A nanobody against a bacterial VapC family toxin

The starting design is a 114-residue nanobody, modelled with all three CDR loops against a VapC family toxin from a bacterial type II toxin-antitoxin system.

Target sequence: MTSIVVDASVIVKWLFPHGGNEANTDKALRLFTEIEAERHAVRQPPHWLAEAAAVAVRIDPSTAREKIAAFFDLQFATLASVEVYSAACALSSELGHHLFDTLYHAVALADDCVLVTADERYYQKAKRFGAIVLLADFDTSQ

Starting nanobody: QVQLQESGGGLVQAGGSLRLSCAASGSISSNDAMGWYRQAPGKQREFVAISPAGSNDYAGSVKGRFTISRDNAKNTVYLQMNSLEPEDTAVYYCNVYRRLRDYWGQGTQVTVSA

A model of the two together, with the target as the first chain:
């Protein structure tokens, strides 16, 4: 079982798999299946579900409540500590990137796991810090 | 604490090859980034190559000539340097980035003669 963090760029593909780039969407859906099969332990910053809810309500409010209830039932562990927030601040300052996005990477760093992201711009900025992999490059067969 | 020991530097003629090694001691994760930087006399330290959790990456000036590789069982990163040019002459530094702290080796000299 591989421990991972997933950020909003992956979560939005789970929420709306028909509204975007098909290549990354197929990978995201396979990852979701592997998570449901308990092949990956998922660690998240505490705000992850609120962010998912905001996206769901904005795009399709008629299904948002059902989708968020399903995500809640996944029971993803959350990690909030001074070390996570300190790392998120440092990443935000160093990369000039919004804190709510760097919190996902900070959880991965603190928990010795890997952030799986579809955000190419963030990946290119942040790859030197480790603990990050593009969704397109993530091997879900583990 | 992470400590780094580079080896494999030396003098080589242009067009030749060298392989650098960097062994890390201490607690590191396969998800920590390991890499190589270099500093020529009178110049700033510059990026050469990185083995992050994802795909390897290279500075444009070495792409196609240098290859980074990693043996996680030995906590060791390698830099295979082919088709060396006099402009590659520098002190090469191993770097590990773990939990937002940089760790550096002492450096190994690479000198490429014409």
């Amino acid at each position: 079982m591989t421990s991972i963090v997933v950020d909003a760029s992956v979560i939005v593909k789970w929420l709306f798999p028909h509204g975007g780039n098909e290549a990354n969407t197929d990978k995201a859906l396979r990852l979701f299946t592997e998570i449901e099969a308990e092949r990956h332990a998922v660690r998240q910053p505490p705000h992850w579900l609120a962010e998912a809810a905001a996206v769901a309500v904005r795009i399709d409010p008629s299904t948002a409540r059902e989708k968020i209830a399903a995500f809640f039932d996944l029971q993803f562990a959350t990690l909030a500590s001074v070390e996570v927030y300190s790392a998120a601040c440092a990443l935000s300052s160093e990369l000039g990137h919004h804190l709510f996005d760097t919190l996902y990477h900070a959880v991965a760093l603190a928990d010795d796991c890997v952030l799986v992201t579809a955000d190419e711009r963030y990946y290119q900025k942040a790859k030197r810090f480790g603990a990050i992999v593009l969704l397109a490059d993530f091997d879900t067969s583990q | 604490q992470v400590q780094l020991q580079e080896s494999g530097g030396g003098l080589v003629q242009a067009g030749g090859s060298l392989r650098l090694s960097c062994a890390a001691s201490g607690s590191i994760s396969s998800n920590d980034a390991m890499g190589w930087y270099r500093q020529a006399p009178g110049k700033q330290r510059e990026f050469v190559a990185i083995s992050p959790a994802g795909s390897n990456d290279y500075a444009g000036s070495v792409k196609g000539r240098f290859t980074i590789s990693r043996d996680n069982a030995k906590n060791t990163v390698y830099l295979q340097m082919n088709s060396l040019e006099p402009e590659d002459t520098a002190v090469y530094y191993c770097n590990v980035y773990r939990r937002l702290r940089d760790y550096w080796g002492q450096g190994t000299q690479v000198t490429v003669s014409a």

Numbering runs sequentially along each chain and follows no antibody scheme. In CDR1, Asn31 makes a backbone hydrogen bond with target Ala131. CDR2 lies against target Lys127, Arg128 and Ala131. CDR3 forms salt bridges with target Asp112 and Arg128 and reaches a hydrophobic patch on the toxin's helices. These structures, and every verdict on whether a substitution helps or harms binding, are computed rather than measured. Each step is compared with the reference, the best design up to that point.

The first step puts valine in place of Ile50, a CDR2 residue that rests against target Arg128. The variant ranks far lower, and the model cannot place it reliably on the toxin. Valine is only one carbon smaller, so the fit may depend on isoleucine's particular shape.

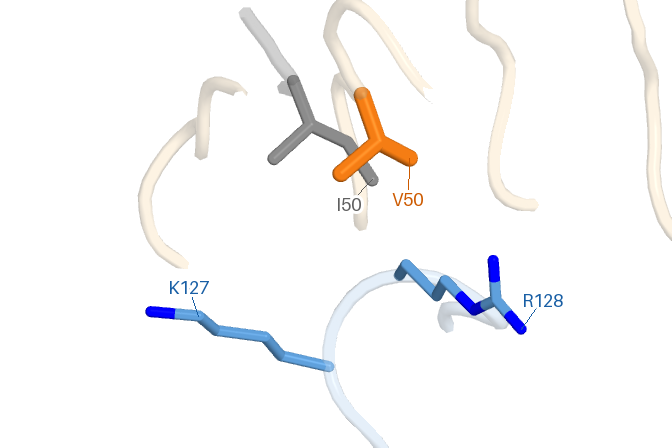
Valine (orange) in place of Ile50 (gray), with target Lys127 and Arg128 in blue. Here and below, any dashes link polar atoms that lie close in one sampled model; only those that persist from model to model count as bonds in the text.

Next is tyrosine in place of Ala33, in CDR1, which also touches target Arg128. Predicted affinity is much lower, and no dependable binding mode emerges. There is probably too little room here for an aromatic ring.

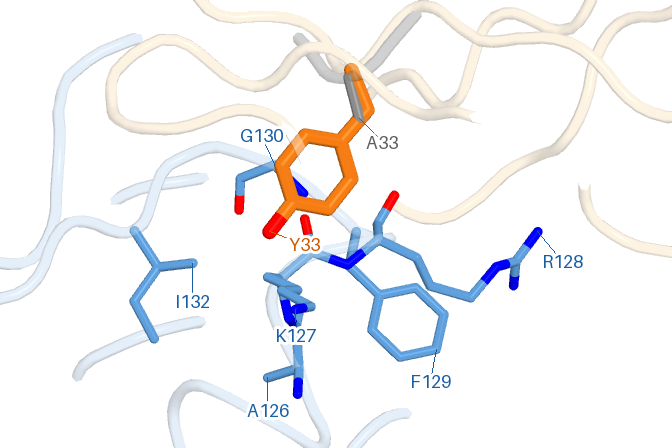
Tyrosine in place of Ala33, overlaid on the earlier pose, near target Lys127, Arg128 and Phe129.

Proline in place of Ile50 again alters the CDR2 contact with target Arg128. This design is predicted to bind far worse, and its position on the target is uncertain. Proline removes a backbone NH and restricts the chain, so it may distort the strand as well as forfeit the packing.

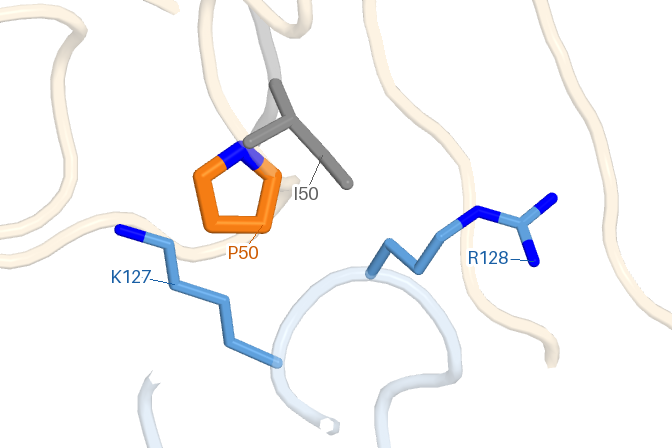
Proline in place of Ile50, beside target Lys127 and Arg128.

Arginine in place of Gly54 adds a long side chain where CDR2 only grazes target Tyr123, Ile132 and Val133. The variant ranks higher and becomes the reference, so Arg54 is carried forward. The arginine lies against target Phe138. Binder Pro52 gains contact with target Lys127 and a backbone hydrogen bond to target Ala131, while binder Ala53 loses its packing on that alanine. Binder Asn31 also meets target Cys113. The gain likely reflects both the longer reach and a reseating of the loop.

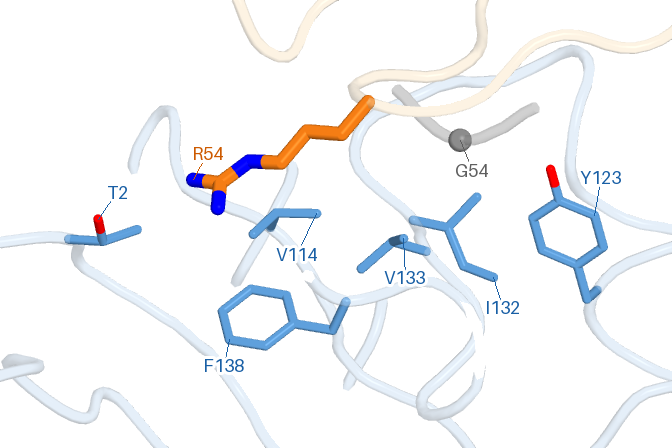
Arginine in place of Gly54, with target Tyr123, Ile132, Val133 and Phe138.

Valine in place of Asp57 changes a CDR2 residue that leans on target Lys127 and forms a salt bridge with it. The substitution is predicted to diminish binding sharply, leaving no well-defined complex. Valine cannot pair with the lysine's charge, which is the likely cost.

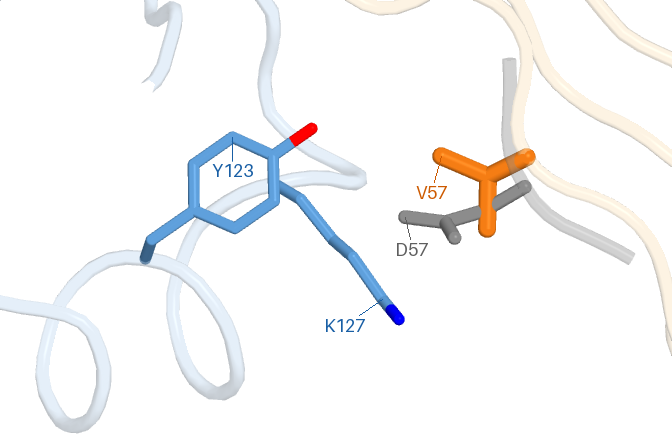
Valine in place of Asp57, beside target Tyr123 and Lys127.

In the same loop comes lysine in place of Ala53, which now just brushes target Val114, Ala131 and Ile132. The design ranks far lower and has no trustworthy placement. A long, charged side chain is probably hard to accommodate against these nonpolar neighbours.

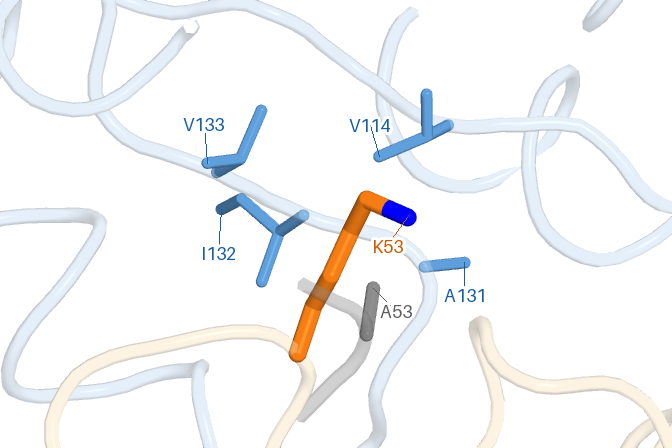
Lysine in place of Ala53, with target Val114, Ala131, Ile132 and Val133.

Alanine in place of Ile50 trims the side chain resting on target Arg128 to a methyl group. Predicted affinity is lower. Ala50 makes no lasting contact, and binder Asp102 loses its salt bridge to target Arg128, although binder Leu100 picks up target Leu109. Isoleucine may help hold that arginine in position. The contacts do not explain why alanine keeps a defined complex when valine did not, though the two were tried on different references.

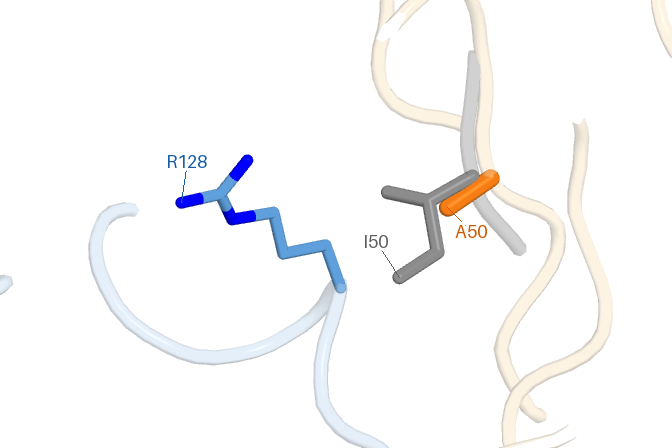
Alanine in place of Ile50, with the earlier binder overlaid on the new pose, beside target Arg128.

Tryptophan in place of Pro52 changes the CDR2 residue that touches target Lys127 and bonds through its backbone to target Ala131. This variant is predicted to bind much worse, and the model finds no convincing way to seat it. The bulky indole, or the loss of proline's rigidity, may disrupt the close backbone approach.

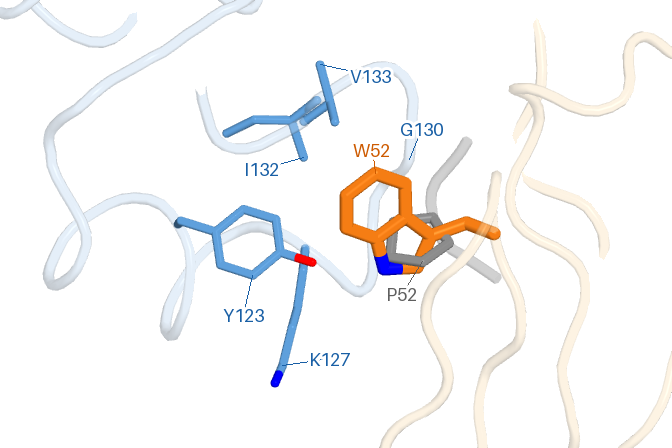
Tryptophan in place of Pro52, among target Tyr123, Lys127, Gly130 and Ile132.

Back in CDR1, valine goes in place of Ala33, which in this reference lightly touches the target from Lys127 to Gly130. The design ranks far lower, with its orientation unresolved. Taken with the tyrosine result, this suggests a space too tight for even a modest enlargement.

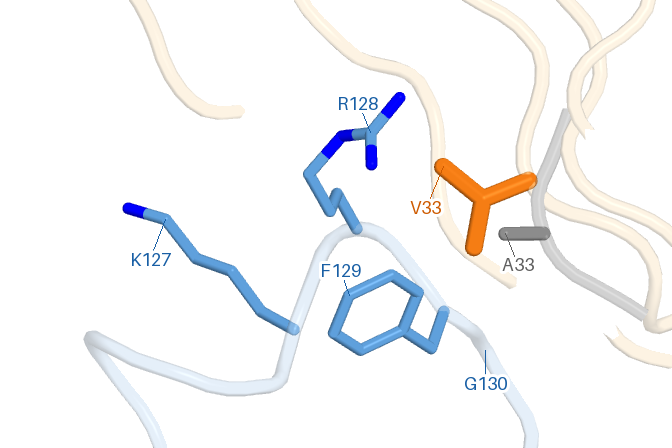
Valine in place of Ala33, facing target Lys127, Arg128, Phe129 and Gly130.

Isoleucine in place of Ala53 offers a larger hydrophobic group to target Val114, Ala131 and Ile132, which the alanine only skims. Predicted affinity falls steeply, and no reliable complex results. Since lysine and isoleucine both fare badly, size is a likelier problem than charge alone. A light contact need not mean spare room.

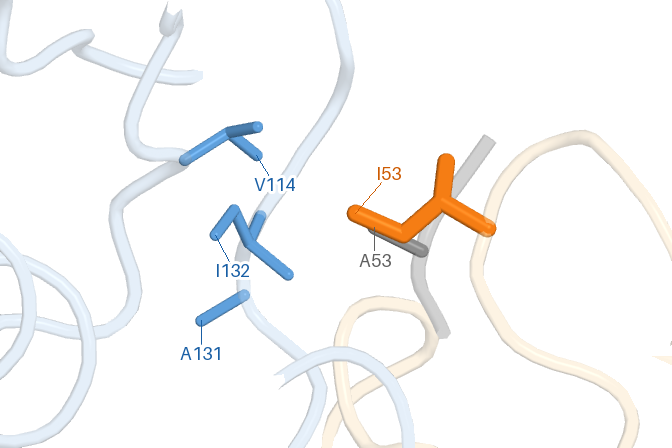
Isoleucine in place of Ala53, with target Val114, Ala131 and Ile132.

In CDR3, isoleucine goes in place of Tyr97, whose ring currently lies against target Phe129. The substitution is predicted to boost binding, and Ile97 joins Arg54 in the new reference. It contacts both Arg128 and Phe129 of the target, while binder Leu100 gains packing against target Leu91, Leu109 and Phe129. The more compact side chain seems to let the loop settle onto the hydrophobic patch.

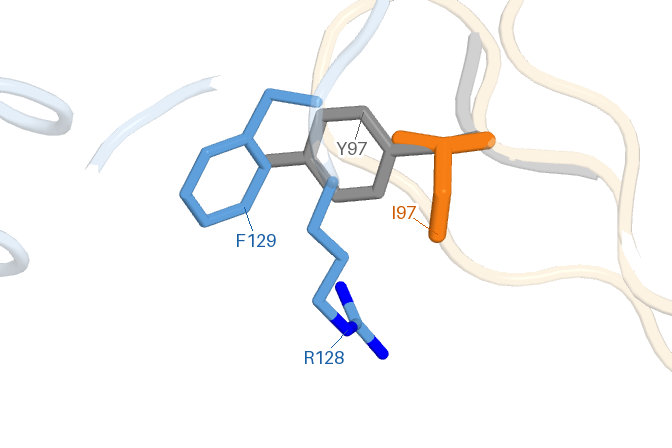
Isoleucine in place of Tyr97, beside target Arg128 and Phe129.

Histidine in place of Asn31 alters a CDR1 residue that touches target Cys113 and hydrogen-bonds to the backbone of target Asp112 and Ala131. The variant ranks lower. Histidine keeps the Cys113 contact and the Ala131 bond, and adds packing on target Val114 and Ala131, but the bond to Asp112 is gone. The added surface apparently does not repay the loss of a well-placed hydrogen bond.

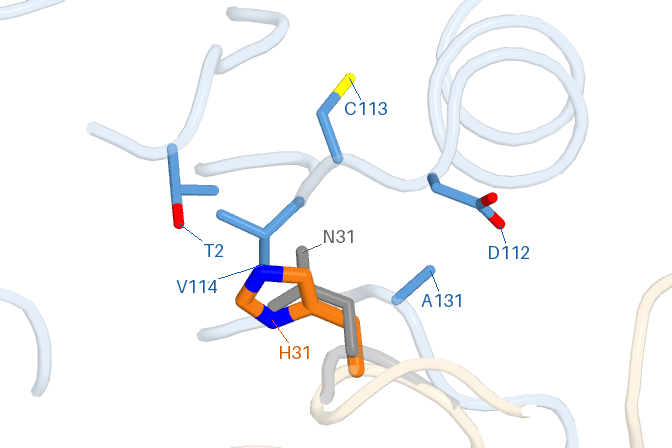
Histidine in place of Asn31, with target Asp112, Cys113, Val114 and Ala131.

Isoleucine in place of Leu100 moves the branch point of the CDR3 side chain that covers target Ala87, Leu91, Leu109 and Phe129. This design is predicted to bind worse. Ile100 keeps all of these except Ala87, and new contacts from binder Arg54 to target Ser141 and binder Arg99 to target Ala110 do not compensate. Leucine, branching farther from the backbone, probably spans the patch better.

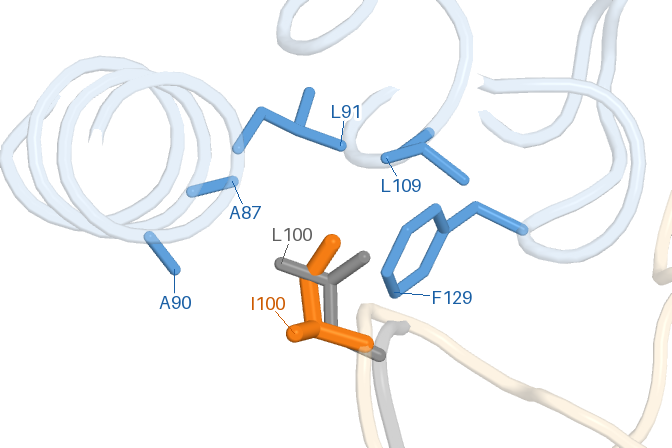
Isoleucine in place of Leu100, with target Ala87, Leu91, Leu109 and Phe129.

Asparagine in place of Arg98 puts a neutral amide where CDR3 forms a salt bridge with target Asp112. Predicted affinity is lower. Asn98 has no persistent partner, and binder Arg99 loses its hydrogen bond to the backbone of target Leu109. Binder Ser29 and Asn31 form new hydrogen bonds to target Asp112, but these appear to be worth less than the charge pair.

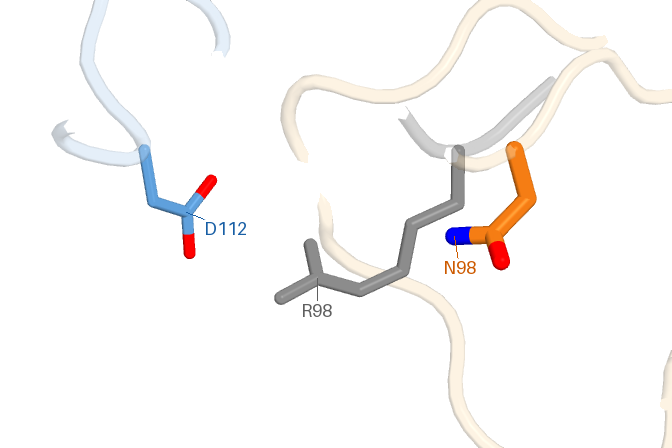
Asparagine in place of Arg98, beside target Asp112.

Phenylalanine in place of Ile97 returns an aromatic ring to the position touching target Arg128 and Phe129. The variant ranks far lower. Phe97 retains only the Phe129 contact, and binder Leu100 comes away from target Leu109. This resembles the arrangement just before tyrosine was replaced, suggesting that a ring here hinders the loop's packing.

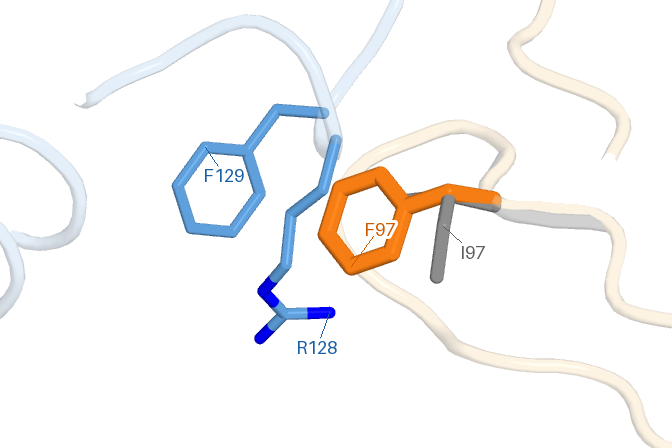
Phenylalanine in place of Ile97, with target Arg128 and Phe129.

Aspartate in place of Leu100 brings a carboxylate to the contact with target Ala87, Leu91, Leu109 and Phe129. It is predicted to diminish binding greatly, and the model no longer settles on a placement. Burying a charge among nonpolar side chains would strip away its water without offering a partner, a plausible cause.

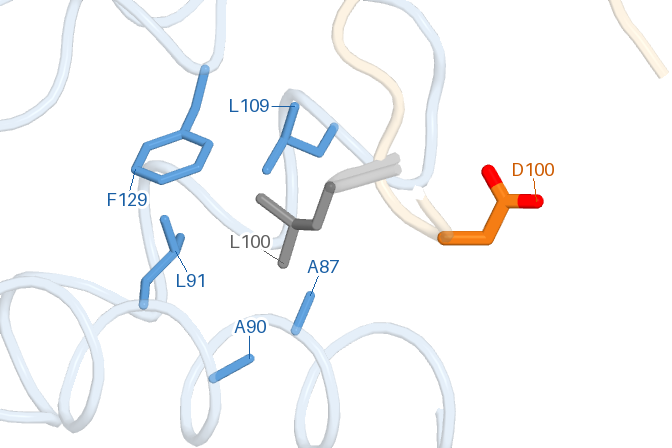
Aspartate in place of Leu100, overlaid on the earlier pose, near target Ala87, Leu91, Leu109 and Phe129.

The best design overall carries arginine in place of Gly54 and isoleucine in place of Tyr97. It ranks far higher than the starting nanobody, and its interface is predicted with moderate confidence.

Final nanobody: QVQLQESGGGLVQAGGSLRLSCAASGSISSNDAMGWYRQAPGKQREFVAISPARSNDYAGSVKGRFTISRDNAKNTVYLQMNSLEPEDTAVYYCNVIRRLRDYWGQGTQVTVSA

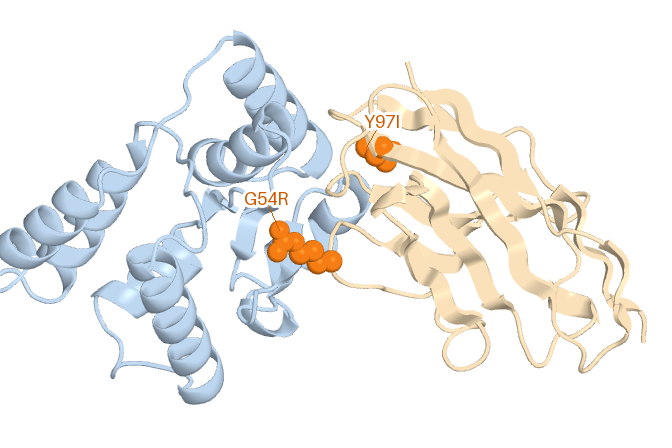
The final complex, with the target in pale blue, the nanobody in pale orange, and its Arg54 and Ile97 side chains as orange spheres.

Against this target, the predictions favor aliphatic side chains of particular shapes: leucine at binder position 100 across target Ala87, Leu91, Leu109 and Phe129, isoleucine at 97 against target Arg128 and Phe129, and isoleucine at 50 against that same arginine. They also favor complementary charges, with binder Asp57 facing target Lys127 and binder Arg98 facing target Asp112. Binder Arg99 and Asp102 add salt bridges in the model, though neither was varied. Along the target backbone near Ala131, the preferred binder residues are Asn31 and Pro52, with Arg54 reaching out to target Phe138.

The changes to avoid in the binder, on these predictions, are enlarging the alanines at 33 and 53, adding bulky rings at 31 or 52, shortening the side chain at 50, neutralizing 57 or 98, using an aromatic residue at 97, and putting a beta-branched or acidic residue at 100.